Student: The target is a GTA-gp10 family protein from Kordiimonas.

Target sequence: MSRRMMGESRLRIGARNVRLRLDIGTMMDLEDHFGMGLVPFLTDRLTEFRLSDMAALFLAMTGGDFGDAEARRKAAEKLLKAGLAESATAISACLENTLSPPEPGKPEPPKAAVKAVAG

Starting minibinder: NPGSPRARYKRKLRRIVKAHRARVKELKDILADPNSGVTPLEADAKKAQVIVIEAVIRIPQNIIAA

Structure prediction before any mutation:
């Protein structure tokens, strides 16, 4: 399955390149966790850039237990190690790729397409 | 029909986007000011916040549509 079709992005943490994915079922679980709908969360809460919320998203995107406060604390340490701007870029790209699938004939998001590959 | 639920929703959405764009400008102005006094960590956090807000503005309206 193509990374683009599943709304994937990647985040480098130290020597590791961690894959971020978000599916619909996990998004519903996140709504339950935050106690609010996805749209109000994106527009009203995520924009406040709370490290705990970013950690919860990272865990959701990596299959971790985002309901566990200790897991979120450890995830936050990883995000700080990766760099806050780099983490925000990867998490935001995952959200955009998941919620805004590319249409035929439209330019695709440049992140994954700029990798050095044959062709 | 300016009184329809869809029209009211679109006006609410425009106000939210406008507020977010104002916040982005405020953050970018602080980041561009050499005399702002922000630490490197504060600058990274503000850059990260700009990235998140701009992504939220770009996400398609079909998730928000009613």
């Amino acid at each position: 399955m193509s990374r683009r079709m599943m709304g994937e992005s990647r985040l480098r943490i130290g020597a590791r390149n961690v894959r971020l994915r978000l599916d619909i079922g996990t998004m519903m679980d996140l709504e339950d966790h935050f106690g609010m709908g996805l749209v109000p969360f994106l527009t009203d809460r995520l924009t406040e850039f709370r490290l705990s919320d970013m950690a919860a998203l990272f865990l959701a995107m990596t299959g971790g237990d985002f309901g566990d406060a200790e897991a979120r604390r450890k995830a936050a340490e990883k995000l700080l190690k990766a760099g806050l701007a780099e983490s925000a870029t990867a998490i935001s790209a995952c959200l955009e790729n998941t919620l805004s699938p590319p249409e035929p004939g439209k330019p695709e998001p440049p992140k994954a397409a700029v990798k050095a590959v044959a062709g | 029909n300016p009184g329809s639920p869809r029209a009211r929703y679109k006006r609410k959405l425009r106000r939210i986007v406008k507020a977010h764009r104002a916040r982005v400008k405020e953050l970018k102005d602080i980041l561009a000011d050499p005399n702002s006094g922000v630490t490197p960590l504060e600058a990274d956090a503000k850059k990260a916040q700009v990235i998140v807000i701009e992504a939220v503005i770009r996400i398609p309206q079909n998730i928000i549509a009613a």

Tutor: All structures and substitution effects here are computed predictions, not measurements.

Student: What is the expected effect of glutamate in place of the binder's Ala48, with phenylalanine in place of Ile59?

Tutor: It is expected to diminish binding greatly. In the starting design, our reference, both sit on the second helix, Ala48 against target Phe49 and Leu84, and Ile59 against target Leu99. The variant has no reliable pose, so charge at one site or bulk at the other could be responsible.

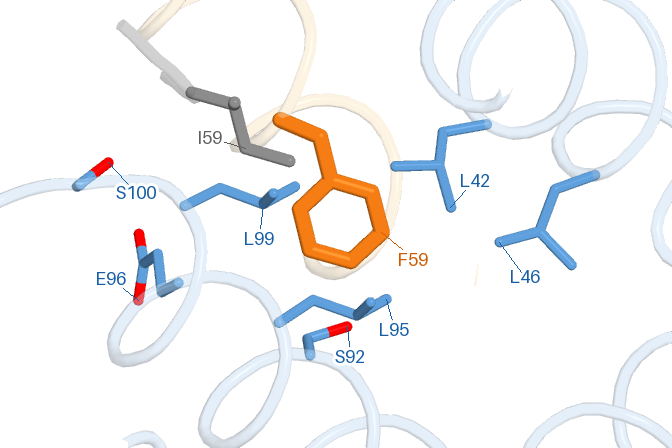
Phenylalanine (orange) in place of Ile59 (gray), with target residues including Leu42, Leu95 and Leu99 in blue. Here and below, any dashes link polar atoms that lie close in one sampled model; the text follows the consensus of the predictions, so the two can differ.

Student: How would you categorise methionine in place of Ala48, with tryptophan in place of Ile63?

Tutor: Strongly affinity-reducing, by prediction. Ile63 has no consistent target partner, and the variant cannot be placed confidently. Methionine may overfill alanine's space, though its effect cannot be separated from tryptophan's.

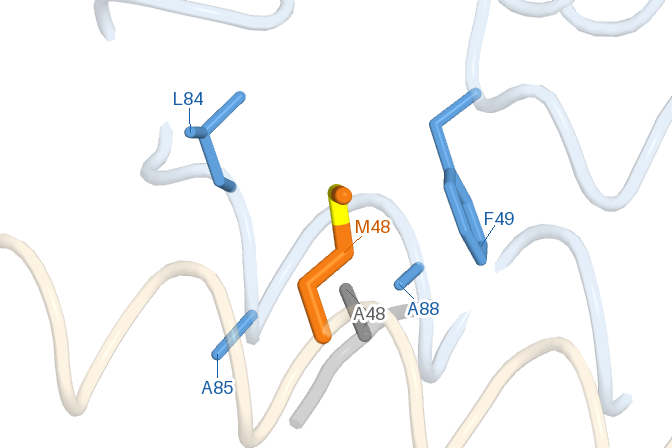
Methionine in place of Ala48, with target Phe49, Leu84, Ala85 and Ala88.

Student: Would asparagine in place of Ile51 make a stronger or weaker candidate?

Tutor: Much weaker, the prediction suggests. Ile51 lies across Ala85, Ala88 and Thr89 of a target helix. Asparagine leaves no dependable pose, probably because a polar amide covers that patch poorly.

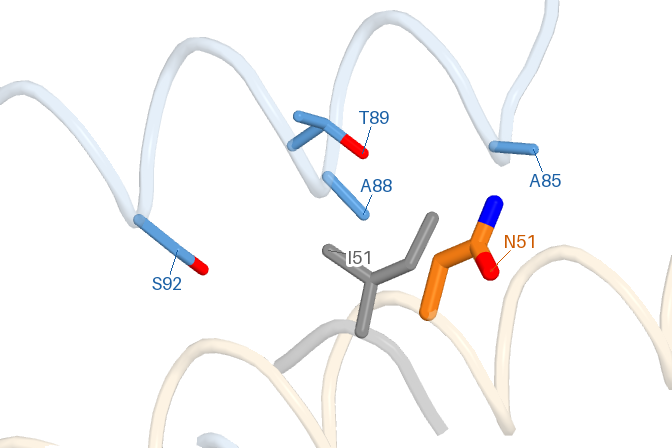
Asparagine in place of Ile51, with target Ala85, Ala88 and Thr89.

Student: Should I expect a boost from asparagine in place of Arg58, with leucine in place of Ile64?

Tutor: No, expect a decline. Arg58 forms a salt bridge with target Glu96, which the short, neutral asparagine hardly reaches. Leu64 adds only glancing contact with target Val39 and Thr43. The lost bridge is a plausible cause, although both residues change together.

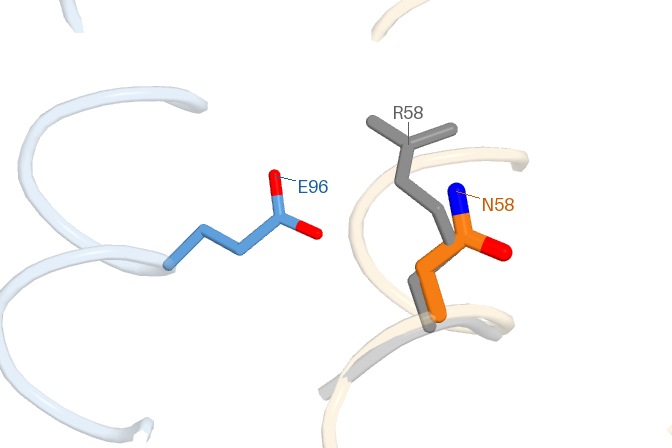
Asparagine in place of Arg58, with target Glu96.

Student: What should phenylalanine in place of Val56 do to binding?

Tutor: It is expected to diminish it sharply. Val56 nestles against target Leu42 and Thr47. No credible pose emerges with phenylalanine, suggesting too little room for a ring.

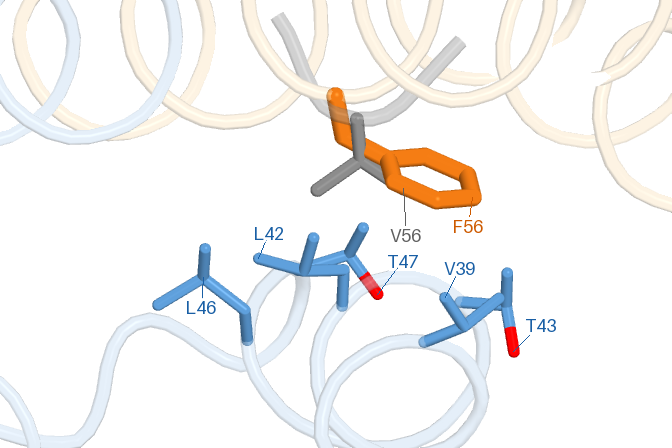
Phenylalanine in place of Val56, with target Leu42, Leu46 and Thr47.

Student: How would you classify isoleucine in place of Arg58?

Tutor: Affinity-reducing, as modelled. The salt bridge disappears, and isoleucine only grazes target Glu96. Binder Asp44 gains a backbone hydrogen bond at target Ala85, and binder Pro60 settles against target Thr43, but these apparently cannot make up for the charge pair.

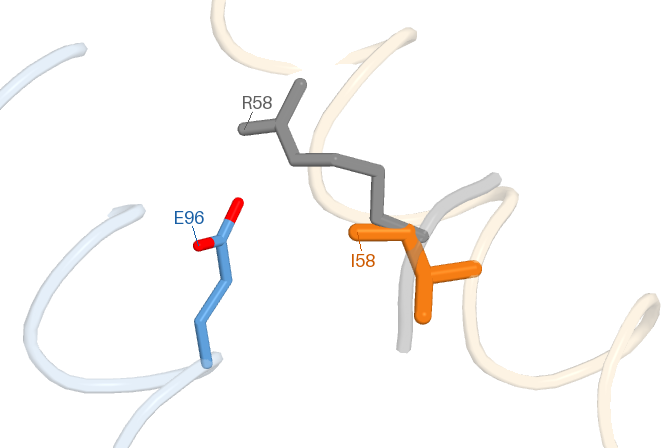
Isoleucine in place of Arg58, with target Glu96.

Student: Is a design with aspartate in place of Ala55 stronger or weaker?

Tutor: Far weaker, by prediction. Ala55 rests on target Ser92, and with aspartate the pose becomes uncertain. Burying a carboxylate in a space suited to a methyl group is probably costly.

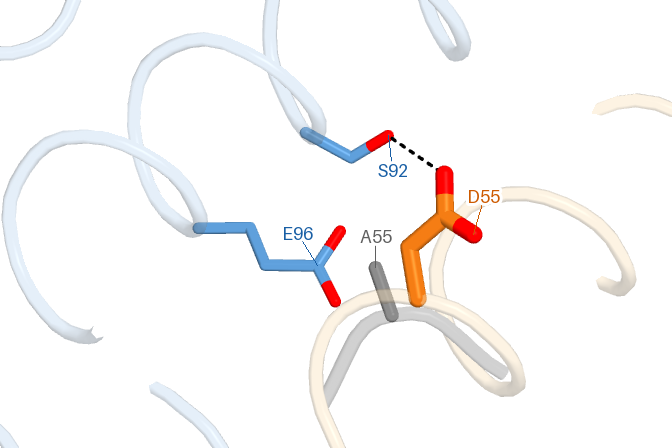
Aspartate in place of Ala55, with target Ser92 and Glu96.

Student: Should asparagine in place of Asp44 boost binding?

Tutor: No, a decline is predicted. Asp44 brushes target Leu84 and Ala85, and asparagine only Leu84. Such faint contacts explain little, though aspartate may better suit the backbone amides at the start of that target helix.

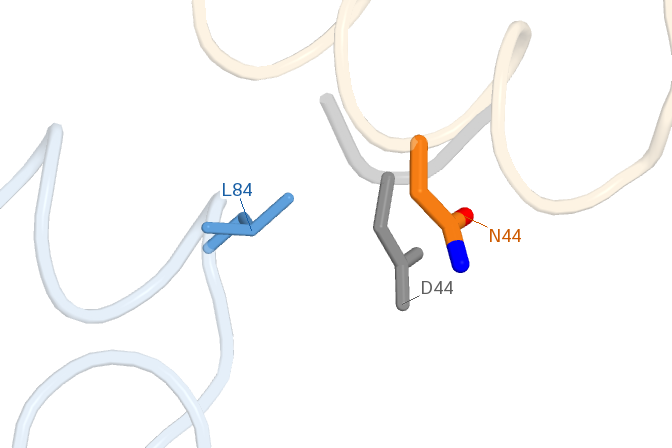
Asparagine in place of Asp44, with target Leu84.

Student: What is expected from glycine in place of Ala48, with arginine in place of Asn62?

Tutor: They are expected to enhance binding, and this design becomes the reference. Glycine only skims target Phe49 and Leu84, where alanine presses against them. Arg62 hydrogen-bonds to target Ser100, whereas Asn62 has no steady partner, and binder Asp44 gains a hydrogen bond to the backbone of target Ala85. A closer approach, arginine's reach, or both may help.

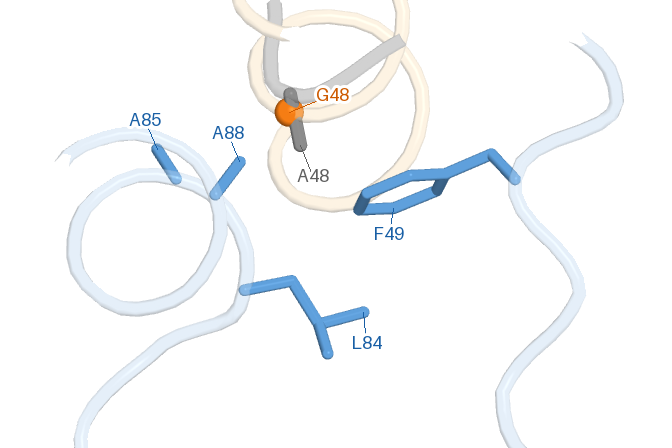
Glycine in place of Ala48, with target Phe49, Leu84, Ala85 and Ala88.

Student: Which category fits serine in place of Ala45?

Tutor: Roughly affinity-neutral in the prediction, so alanine stays. Either residue makes only marginal contact with target Phe49 and Leu84. Binder Arg62 loses its hydrogen bond to target Ser100 at no evident cost.

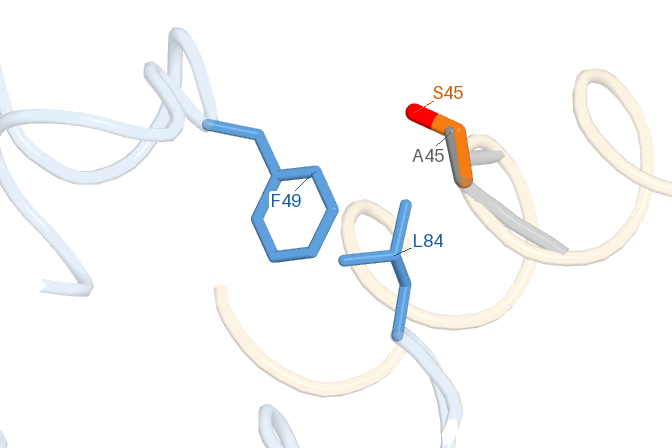
Serine in place of Ala45, with target Phe49 and Leu84.

Student: Would tryptophan in place of the binder's Gln49 be stronger or weaker?

Tutor: Weaker, as computed. Like glutamine, tryptophan hydrogen-bonds to the backbone of target Thr47 and leans on target Phe49. It also reaches target Glu48, while binder His20 and Val56 gain contacts, so the contacts don't explain the decline.

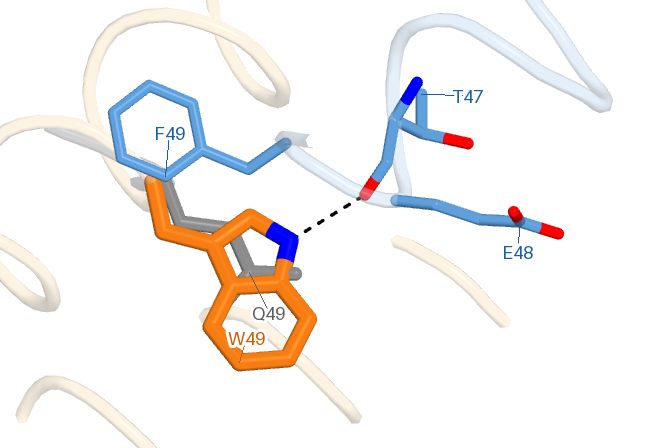
Tryptophan in place of Gln49, with target Thr47, Glu48 and Phe49.

Student: Is a boost likely from glutamate in place of Asp44, with phenylalanine in place of Ile51?

Tutor: No, expect a steep decline. In the reference, Asp44 hydrogen-bonds to the backbone of target Leu84 and Ala85, and Ile51 fits against the same helix. The variant has no trustworthy pose, and either larger side chain could disturb that fit.

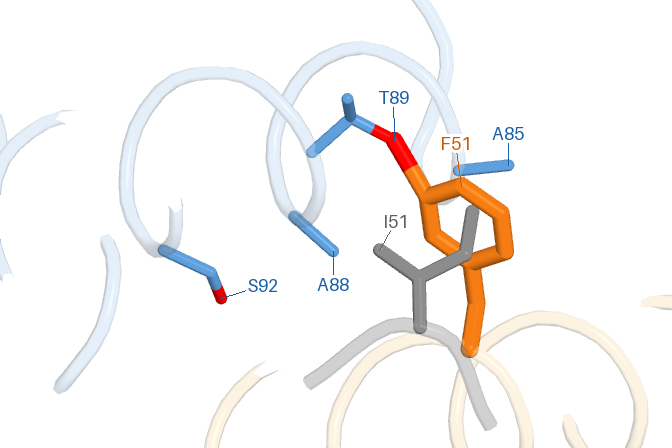
Phenylalanine in place of Ile51, with target Ala85, Ala88 and Thr89.

Student: What effect should leucine in place of Pro60 have?

Tutor: It is expected to enhance binding greatly, giving a new reference that also keeps Gly48 and Arg62. Proline scarcely meets target Thr43, whereas leucine packs against it. Binder Val56 gains contact with target Thr47, and Ile59 with target Glu96, while Arg62 trades its hydrogen bond to target Ser100 for packing. Proline lacks the backbone hydrogen a helix uses, so removing it may also steady the second helix.

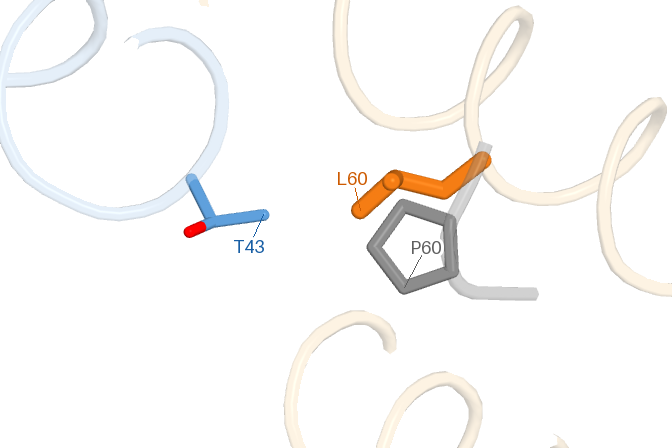
Leucine in place of Pro60, with target Thr43.

Student: How would you categorise methionine in place of Ile53?

Tutor: About affinity-neutral, as modelled, so the reference stands. Both hydrophobic side chains lie against target Thr47 and seem to do the same job.

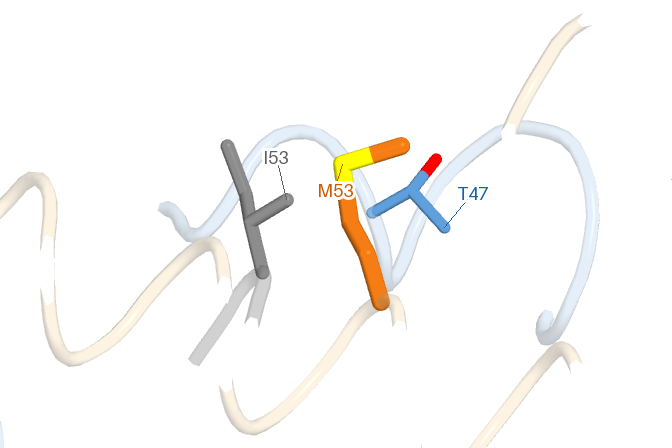
Methionine in place of Ile53, with target Thr47.

Student: Would glutamine in place of Arg58, with glutamate in place of Leu60, be stronger or weaker?

Tutor: Neither; it is predicted to be about equivalent and is not carried forward. Glutamine gives up the bridge to target Glu96, while glutamate still rests on target Thr43. Binder Ile16 loses its packing there, but binder His20, Val52 and Ala55 gain packing on target Thr43, Met54 and Ser92 respectively, perhaps compensating. This hints that escaping proline matters more than having leucine.

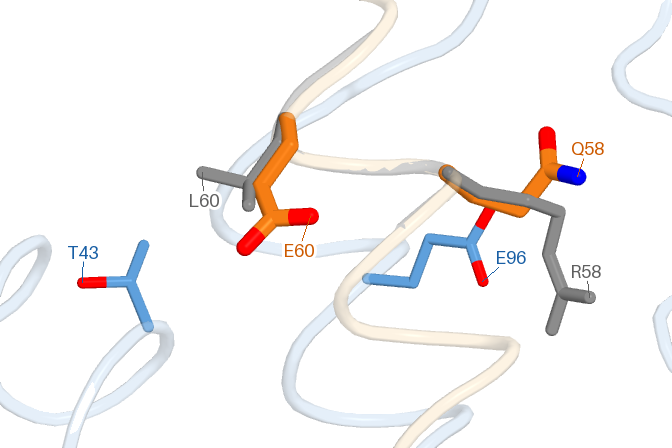
Glutamine in place of Arg58 and glutamate in place of Leu60, with target Thr43 and Glu96 and the old binder overlaid on the new pose.

Student: Should I expect a boost from phenylalanine in place of Gly48, with glutamine in place of Leu60?

Tutor: No, expect a large decline. Phenylalanine contacts target Phe49, Met54, Leu84 and Ala88, and glutamine hydrogen-bonds to target Thr43. Despite further gains elsewhere, binder Asp44 loses its hold on target Leu84, and His20 its packing on target Thr47. The ring may wedge the surfaces apart, though glutamine could contribute.

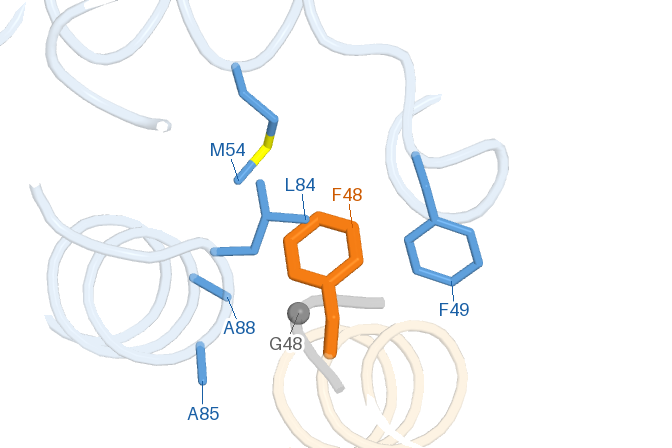
Phenylalanine in place of Gly48, with target Phe49, Met54, Leu84 and Ala88.

Student: Which design is best overall?

Tutor: The one carrying Gly48, Leu60 and Arg62, predicted to bind far better than the start: NPGSPRARYKRKLRRIVKAHRARVKELKDILADPNSGVTPLEADAKKGQVIVIEAVIRILQRIIAA

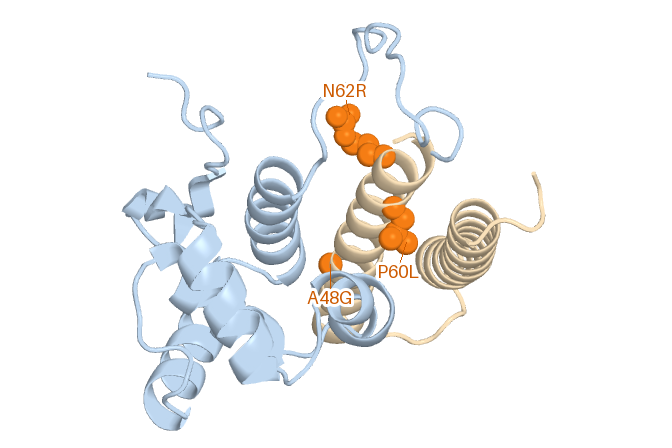
The final complex, with the target pale blue, the binder pale orange and the substituted side chains as orange spheres.

Student: What does this target want from a binder?

Tutor: The predictions favor a snug second helix, with aliphatic Ile51, Val52, Val56 and Ile59 covering the target around Leu42, Leu46, Phe49 and Ala88. Binder position 53 accepts isoleucine or methionine, and position 60 does much better with leucine than proline. From the first helix, Ile16 and His20 meet target Thr43.

Around that core, they favor Asp44 and Gln49 for hydrogen bonds to the target backbone. Arg58 and Arg62 pair with target Glu96 and Glu103, although one double substitution loses the former bridge without net cost, and Arg62 is never assessed alone.

They argue against asparagine at binder position 51, aspartate at 55 and aromatic bulk at 49 or 56. Position 48 is probably best kept tiny, though that evidence comes entirely from paired substitutions.